Reshaping a nanobody against an acyl carrier protein

The starting design was a 122-residue nanobody, modelled against a largely helical face of an acyl carrier protein from Actinomycetes. The structures and effects described here are predictions from a structural model, plausible but never verified by experiment.

Target sequence: MSTHDMDELVRGALHEIAPEADLRGLAPADDLRETLGLDSLDFLQLVEVLSERTGVRIDEDDYPRLDTLAGTVEFLTSAPQRS

Starting design: QVQLQESGGGLVQPGGSLRLSCSASGSTSSIAIIGWYRQALGKQRELVANIIGESYIDYIDSVKGRFTISRDNAKNMVYLQMNSLKPEDTAVYFCNAGARVPGRFLEYTKYWGQGTQVTVSS

Modelled complex:
Amino acid sequence: MSTHDMDELVRGALHEIAPEADLRGLAPADDLRETLGLDSLDFLQLVEVLSERTGVRIDEDDYPRLDTLAGTVEFLTSAPQRS
Amino acid sequence: QVQLQESGGGLVQPGGSLRLSCSASGSTSSIAIIGWYRQALGKQRELVANIIGESYIDYIDSVKGRFTISRDNAKNMVYLQMNSLKPEDTAVYFCNAGARVPGRFLEYTKYWGQGTQVTVSS
Repeated sequence: MSTHDMDELVRGALHEIAPEADLRGLAPADDLRETLGLDSLDFLQLVEVLSERTGVRIDEDDYPRLDTLAGTVEFLTSAPQRS
Repeated sequence: QVQLQESGGGLVQPGGSLRLSCSASGSTSSIAIIGWYRQALGKQRELVANIIGESYIDYIDSVKGRFTISRDNAKNMVYLQMNSLKPEDTAVYFCNAGARVPGRFLEYTKYWGQGTQVTVSS
């Protein structure tokens, strides 16, 4: 999956978790949780959606890499698929 | 169903320490998030610290370096060690858990304890 395709997938997941958020102003380096006002449960739901749609296993050690849109896209593009 | 019970609150002088405990019982294997919220008089309830999953810890900025959340999975206990307490830490502290709803994708039930009062008075 290309970086562009992964970016669109991640934006789709963010829209599902936070449908009121304006993603058009979200820069790649912006902190996702602070910028979009996601609480800890929203973050967990995002991780689960991303794992389901990409087939990528996301462990708790990976969570710090998911702090920005760019970091999330890079992680999901480079990570091995689960099972 | 999950039941949460807090203990360890009390009255303390500024600069003092308290350790809060939260005992979880019931369907504890369904717990995906557990931690602490607080509510000061006349204010909205706010996050203090959460453990997401097994070990990912989230603190609000005002408590970083002073508070430590920890967990004993064998005992189903979560602790909040509160050091260098300030008058602004005065609040009712609630244990809170988010538990997965079986068979429902992305659905969680939130559970709350009764709360324990922490008062930091000069």

Residues are numbered sequentially along each chain, not by an antibody scheme. The binder's CDR1 placed I33 against target S40, L41 and L44. In CDR2, I52 lay on target S40 and L44, Y56 lay on Y63 and P64, and D58 formed a salt bridge with R33. CDR3 followed the target helix from L41 to E52, with binder R100 and Y108 both engaging E48. Each candidate was compared with the reference, meaning the best design up to that point.

The first candidate combined I52L, S55T and Y56V in CDR2. Besides the packing of I52 and Y56, this loop had offered hydrogen bonds from S55 to target E60. The predicted outcome was a gain of affinity, and the candidate became the reference. L52 now met target F43, L44 and Y63, T55 rested on P64, and V56 touched R33, S40, F43 and Y63. Binder A32 also reached L44, and D58 bonded to S40. Better burial of the target's hydrophobic patch probably outweighed the lost hydrogen bonds to E60, though no single substitution could be credited.

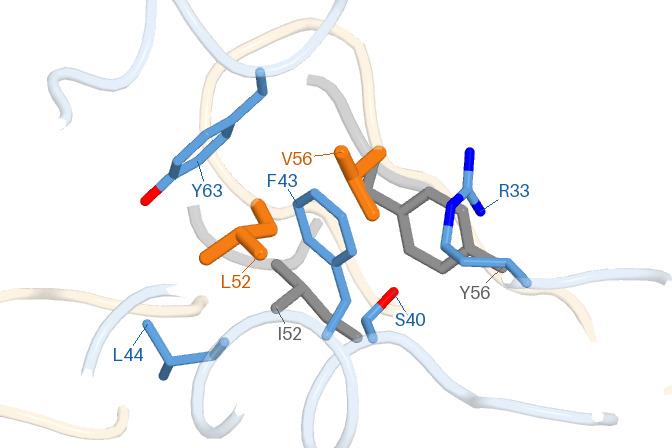
I52L and Y56V near target R33, S40, F43, L44 and Y63, with old side chains gray, new ones orange and target residues blue. Here and below, any dashes link polar atoms that lie close in one sampled model; the text follows the consensus of the predictions, so the two can differ.

Next came F105L in CDR3, where the phenylalanine lay across target E48, V49 and E52. With it, the binder was expected to grip about as tightly as the reference, which stayed in place. Leucine kept E48 and E52 but lost V49, suggesting that an aromatic ring was dispensable here.

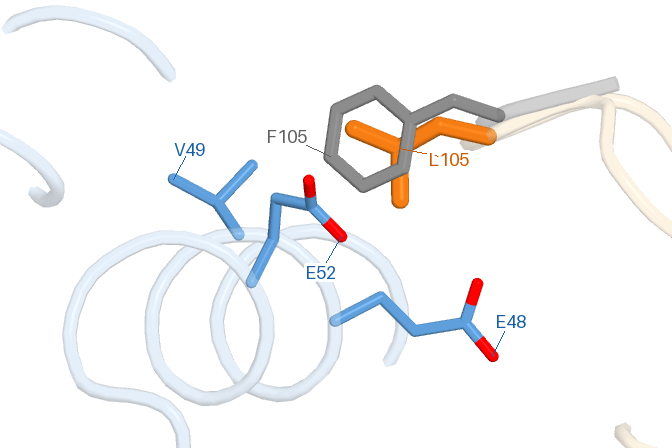
F105L beside target E48, V49 and E52.

A32Q, V56A and F105I altered all three loops. A32 had touched target L44, V56 the patch around F43 and Y63, and F105 the helix near V49. Predicted affinity was severely compromised, and the candidate was dropped. No reliable binding pose emerged. Alanine may have underfilled the space at 56, but the other substitutions could equally have been responsible.

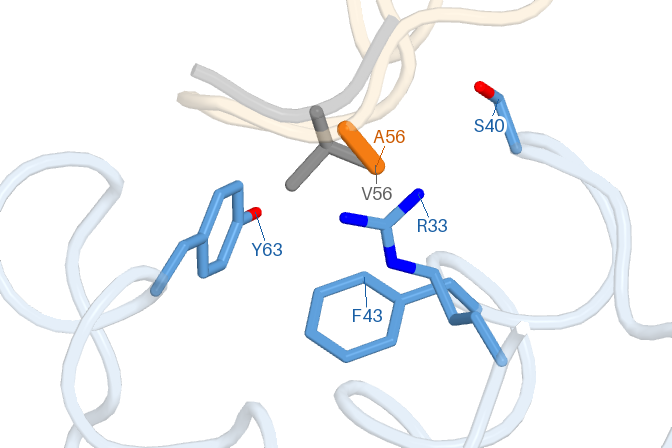
V56A with target R33, S40, F43 and Y63.

Another candidate carried A32E, V56L and R100K, replacing the contacts with target L44 and the F43 patch, along with the arginine paired with E48. The prediction was a large loss of affinity, so none was kept. The model could not place this binder with confidence. A charge beside hydrophobic L44 was one possible cost, and lysine's shorter reach another.

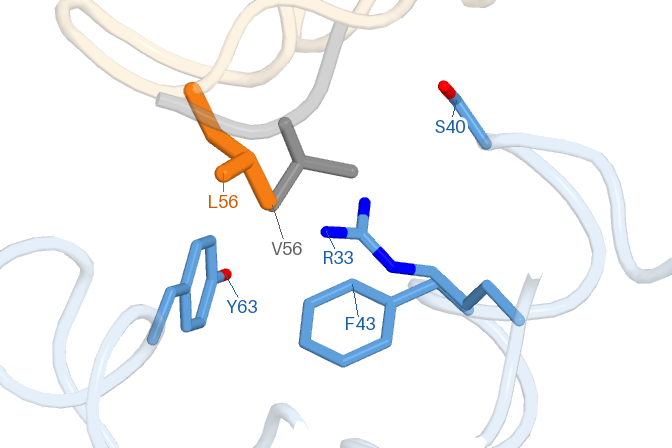
V56L with target R33, S40, F43 and Y63.

L52F, D58P and F105P came together. L52 had packed against target F43, L44 and Y63, D58 had hydrogen-bonded to S40, and F105 had covered V49 and its neighbours. The modelled grip was far looser, and the reference stood. Without a dependable pose the cause remained open, although prolines restrict the backbone and a phenylalanine might have crowded position 52.

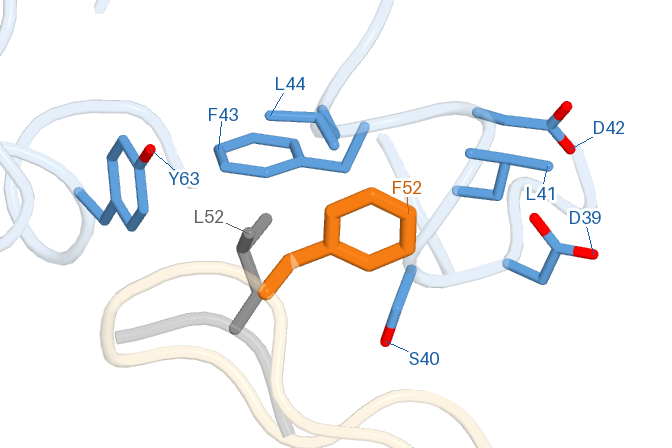
L52F among target S40, F43, L44 and Y63.

L52I, V56I and L106Y changed both CDR2 residues on the target's F43 patch, plus a leucine that touched Q45 and E48. Computed affinity suffered badly, and the set was discarded. No convincing pose was found. Isoleucine at 52 had been compatible with the starting pose, so the trouble may have lain in the combination or the other substitutions.

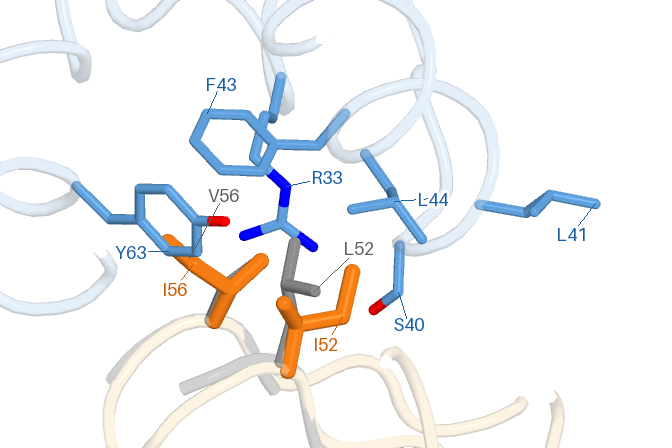
L52I and V56I near target S40, F43, L44 and Y63.

L52M was tested alone, on the leucine nestled against target F43, L44 and Y63. A large loss of affinity was predicted, and leucine stayed. The binder no longer had a well-defined pose. Since methionine is also hydrophobic and similar in size, this site seemed to depend on shape, perhaps favoring a branched, less flexible side chain.

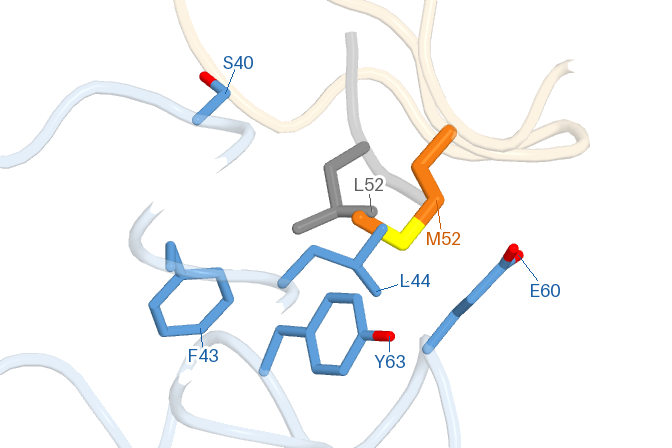
L52M near target F43, L44 and Y63.

The next candidate introduced I33R, N50F and G53S. Binder I33 had packed on target S40 and L44, while N50 only grazed S40, and G53 brushed E60 and Y63. It was expected to hold the target far more loosely and was set aside. Its placement was uncertain. All three side chains had grown, so crowding was plausible, as was the cost of burying arginine against L44.

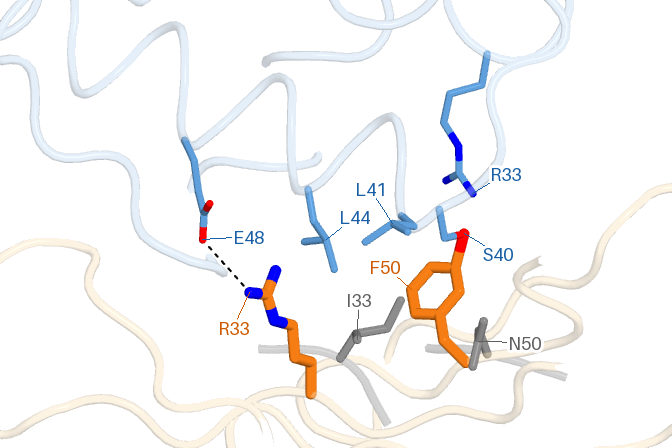
I33R and N50F near target S40, L41 and L44.

N50Q, F105W and Y108F replaced a marginal contact with target S40, the ring over V49, and a tyrosine resting on L44. Predicted affinity was heavily compromised, and the reference was retained. No trustworthy pose was available to show whether added bulk or the missing tyrosine hydroxyl mattered.

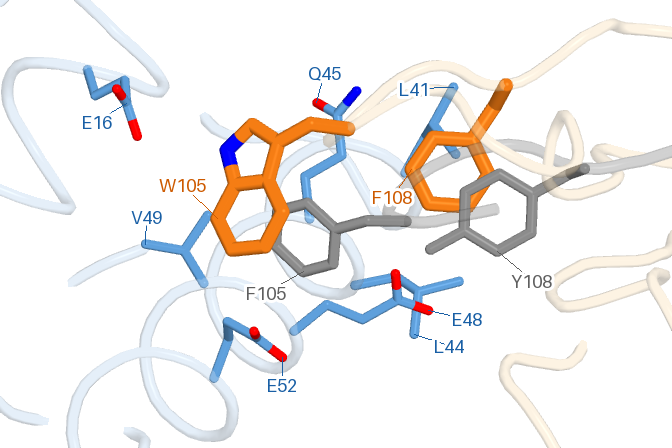
F105W and Y108F along target L44, Q45, E48, V49 and E52.

V56F was then paired with T109D. V56 had touched target R33, S40, F43 and Y63, whereas T109 had no steady partner. The predicted outcome was a loss of affinity, and the pair was not adopted. F56 lay on Y63 and P64, much like the original tyrosine, and D109 made no lasting contact. The backbone hydrogen bonds to target E60 returned, while binder L52 lost Y63 and A32 lost L44. The ring apparently pushed CDR2 back toward its starting arrangement.

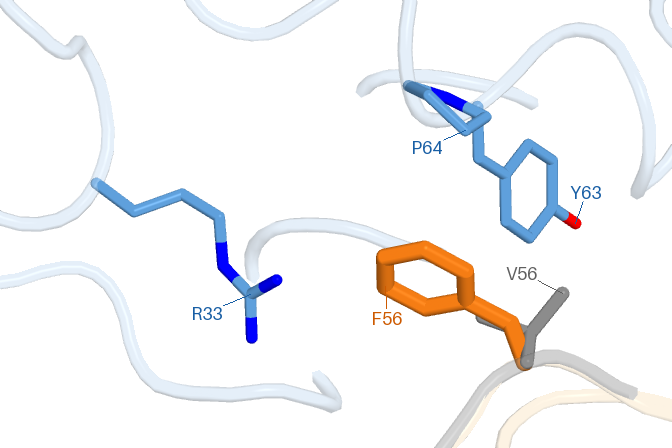
V56F with target R33, Y63 and P64.

R100I replaced the arginine that formed a salt bridge with target E48. The binder was predicted to grip far more loosely, so arginine was kept. No stable placement was found. Isoleucine cannot pair with a carboxylate, which suggested that the salt bridge helped anchor CDR3.

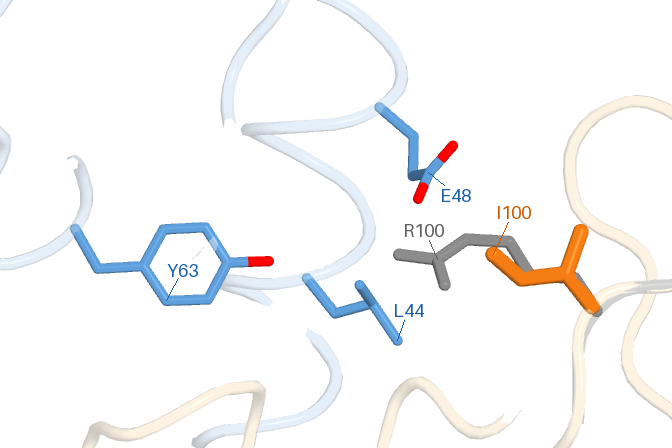
R100I near target L44, E48 and Y63.

D58Q changed an aspartate that hydrogen-bonded to the side chain and backbone of target S40 while sitting near the like-charged D39. Modelled affinity was greatly compromised, and aspartate stayed. The pose became unreliable. Any relief of repulsion seemed to matter less than having a short carboxylate to accept hydrogen bonds from S40.

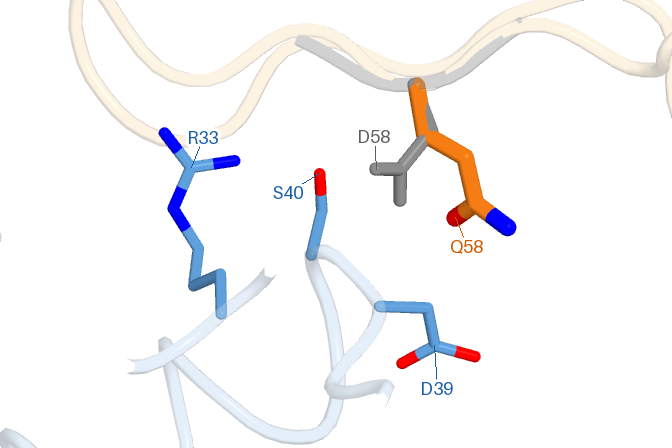
D58Q near target R33, D39 and S40.

K110Y altered a CDR3 lysine that had no steady target contact in the reference. The prediction was a gain of affinity, and this candidate became the reference. Y110 only brushed target L41. Tyrosine may suit that hydrophobic edge better than lysine, but so light a contact did not fully explain the result.

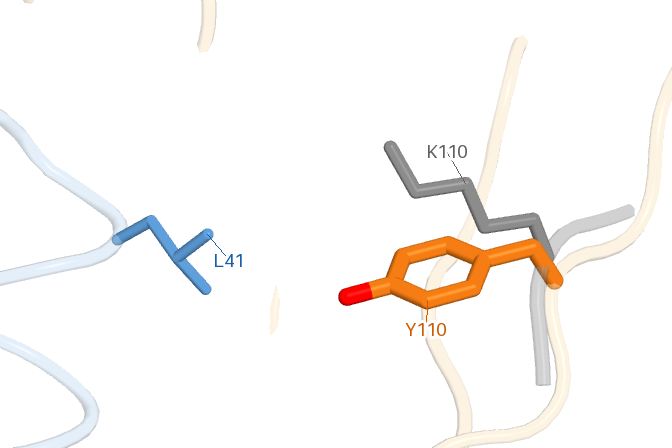
K110Y beside target L41.

N50H and G53L followed, at positions that lightly touched target S40 and the E60 and Y63 pair, respectively. The expected grip was far looser, and neither was carried forward. The model settled on no clear pose. As with the earlier enlargement of these two positions, there may have been too little room.

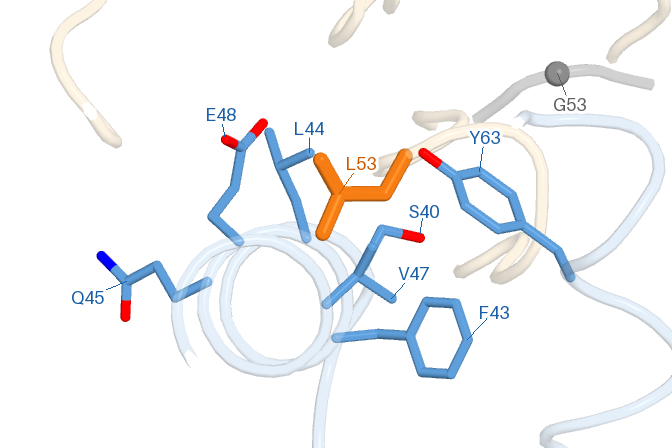
G53L near target F43, L44 and Y63.

T109D was tried by itself, at a threonine with no lasting target contact. Predicted affinity was conserved, and the reference did not change. The aspartate found no partner either, which pointed to V56F as the likely cause of the earlier pair's decline.

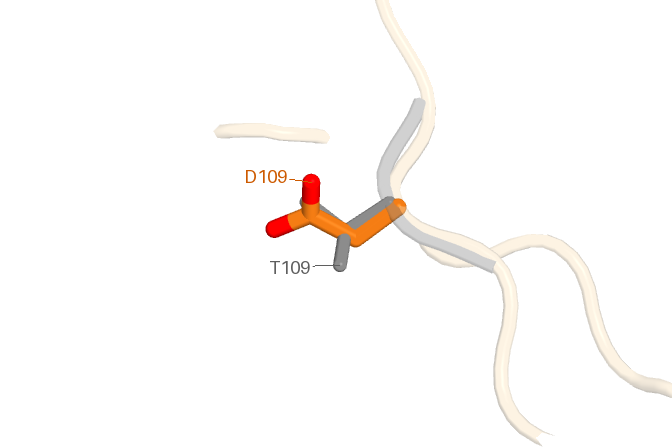
T109D, with no target residue close enough to be drawn.

G98V was combined with F105L. G98 had no steady contact, and F105 lay on target E48, V49 and E52. A large gain of affinity was predicted, making this the new reference. V98 made no steady contact itself, and L105 again touched E48 and E52. However, binder L106 shifted from E48 to V49, and Y108 gained L41 and Q45, while a salt bridge between binder R71 and target E60 was lost. F105L had been neutral in an earlier background, so valine may have stiffened CDR3 into a better fit, alone or together with the leucine. G98V was never tested separately.

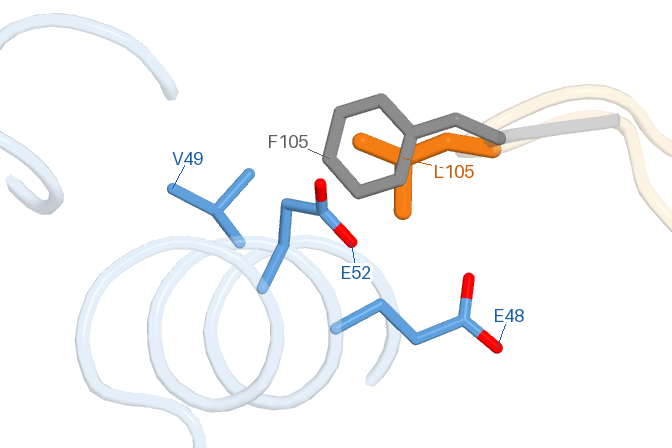
F105L against target E48, V49 and E52.

V56F was then made alone, where valine touched target R33, F43 and Y63. The modelled grip was looser, so valine remained. F56 kept those partners and added P64, and binder R100 reached E60 and Y63, while D58 lost its packing on D39. Extra contacts did not mean a better fit, and the ring probably unsettled its neighbours.

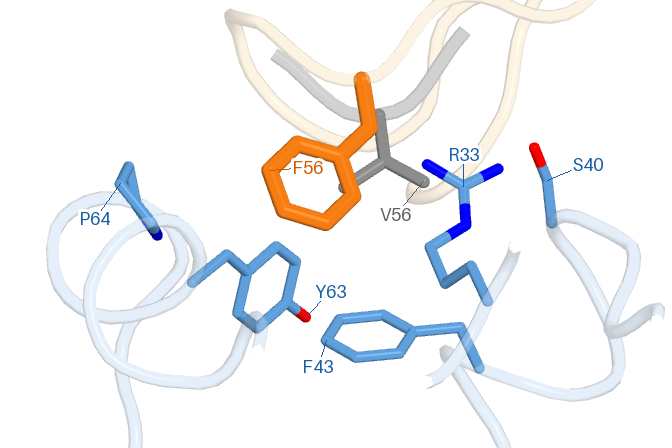
V56F among target R33, S40, F43, Y63 and P64.

G53N added a side chain to a glycine that just reached target E60. Predicted affinity was severely compromised, and glycine was retained. N53 packed on Y63, but binder L52 lost S40 and D58 came close to the negative D39. Every candidate that replaced this glycine fared badly, suggesting that the loop needed its small size or backbone freedom.

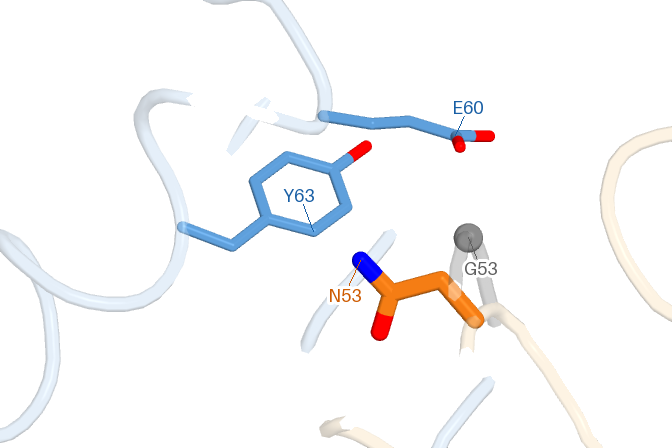
G53N near target E60 and Y63.

The best design overall carried I52L, S55T, Y56V, G98V, F105L and K110Y. It had a confidently modelled interface and was predicted to bind far better than the start.

Final design: QVQLQESGGGLVQPGGSLRLSCSASGSTSSIAIIGWYRQALGKQRELVANILGETVIDYIDSVKGRFTISRDNAKNMVYLQMNSLKPEDTAVYFCNAVARVPGRLLEYTYYWGQGTQVTVSS

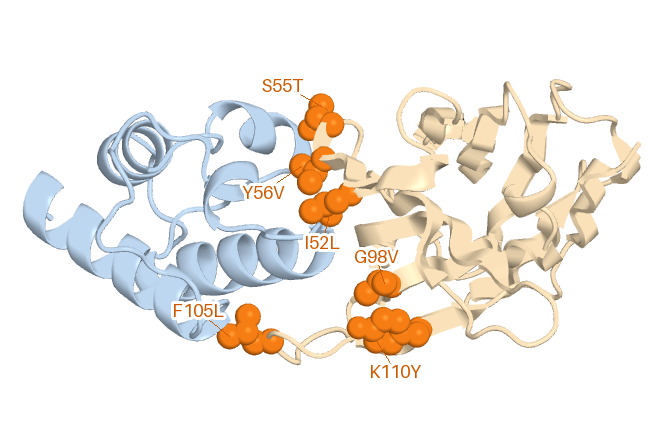
The final complex, with the target pale blue, the binder pale orange and side chains that differ from the start as orange spheres.

The predictions favor a binder that covers the target's L41, F43, L44 and Y63 with closely fitted hydrophobic side chains: leucine at 52 and compact valine at 56, supported by A32 and I33, with T55 on target P64. They favor two polar anchors, aspartate at 58 for target S40 and arginine at 100 for target E48. Along the helix, binder L106 covers Q45 and V49, and Y108 packs around L44 while hydrogen-bonding to E48. Position 105 accepts leucine or phenylalanine, and the best design paired leucine with valine at 98 and tyrosine at 110, both largely outside the contact surface. The predictions argue against an aromatic ring at 56, methionine at 52, a side chain at 53, and giving up either polar anchor.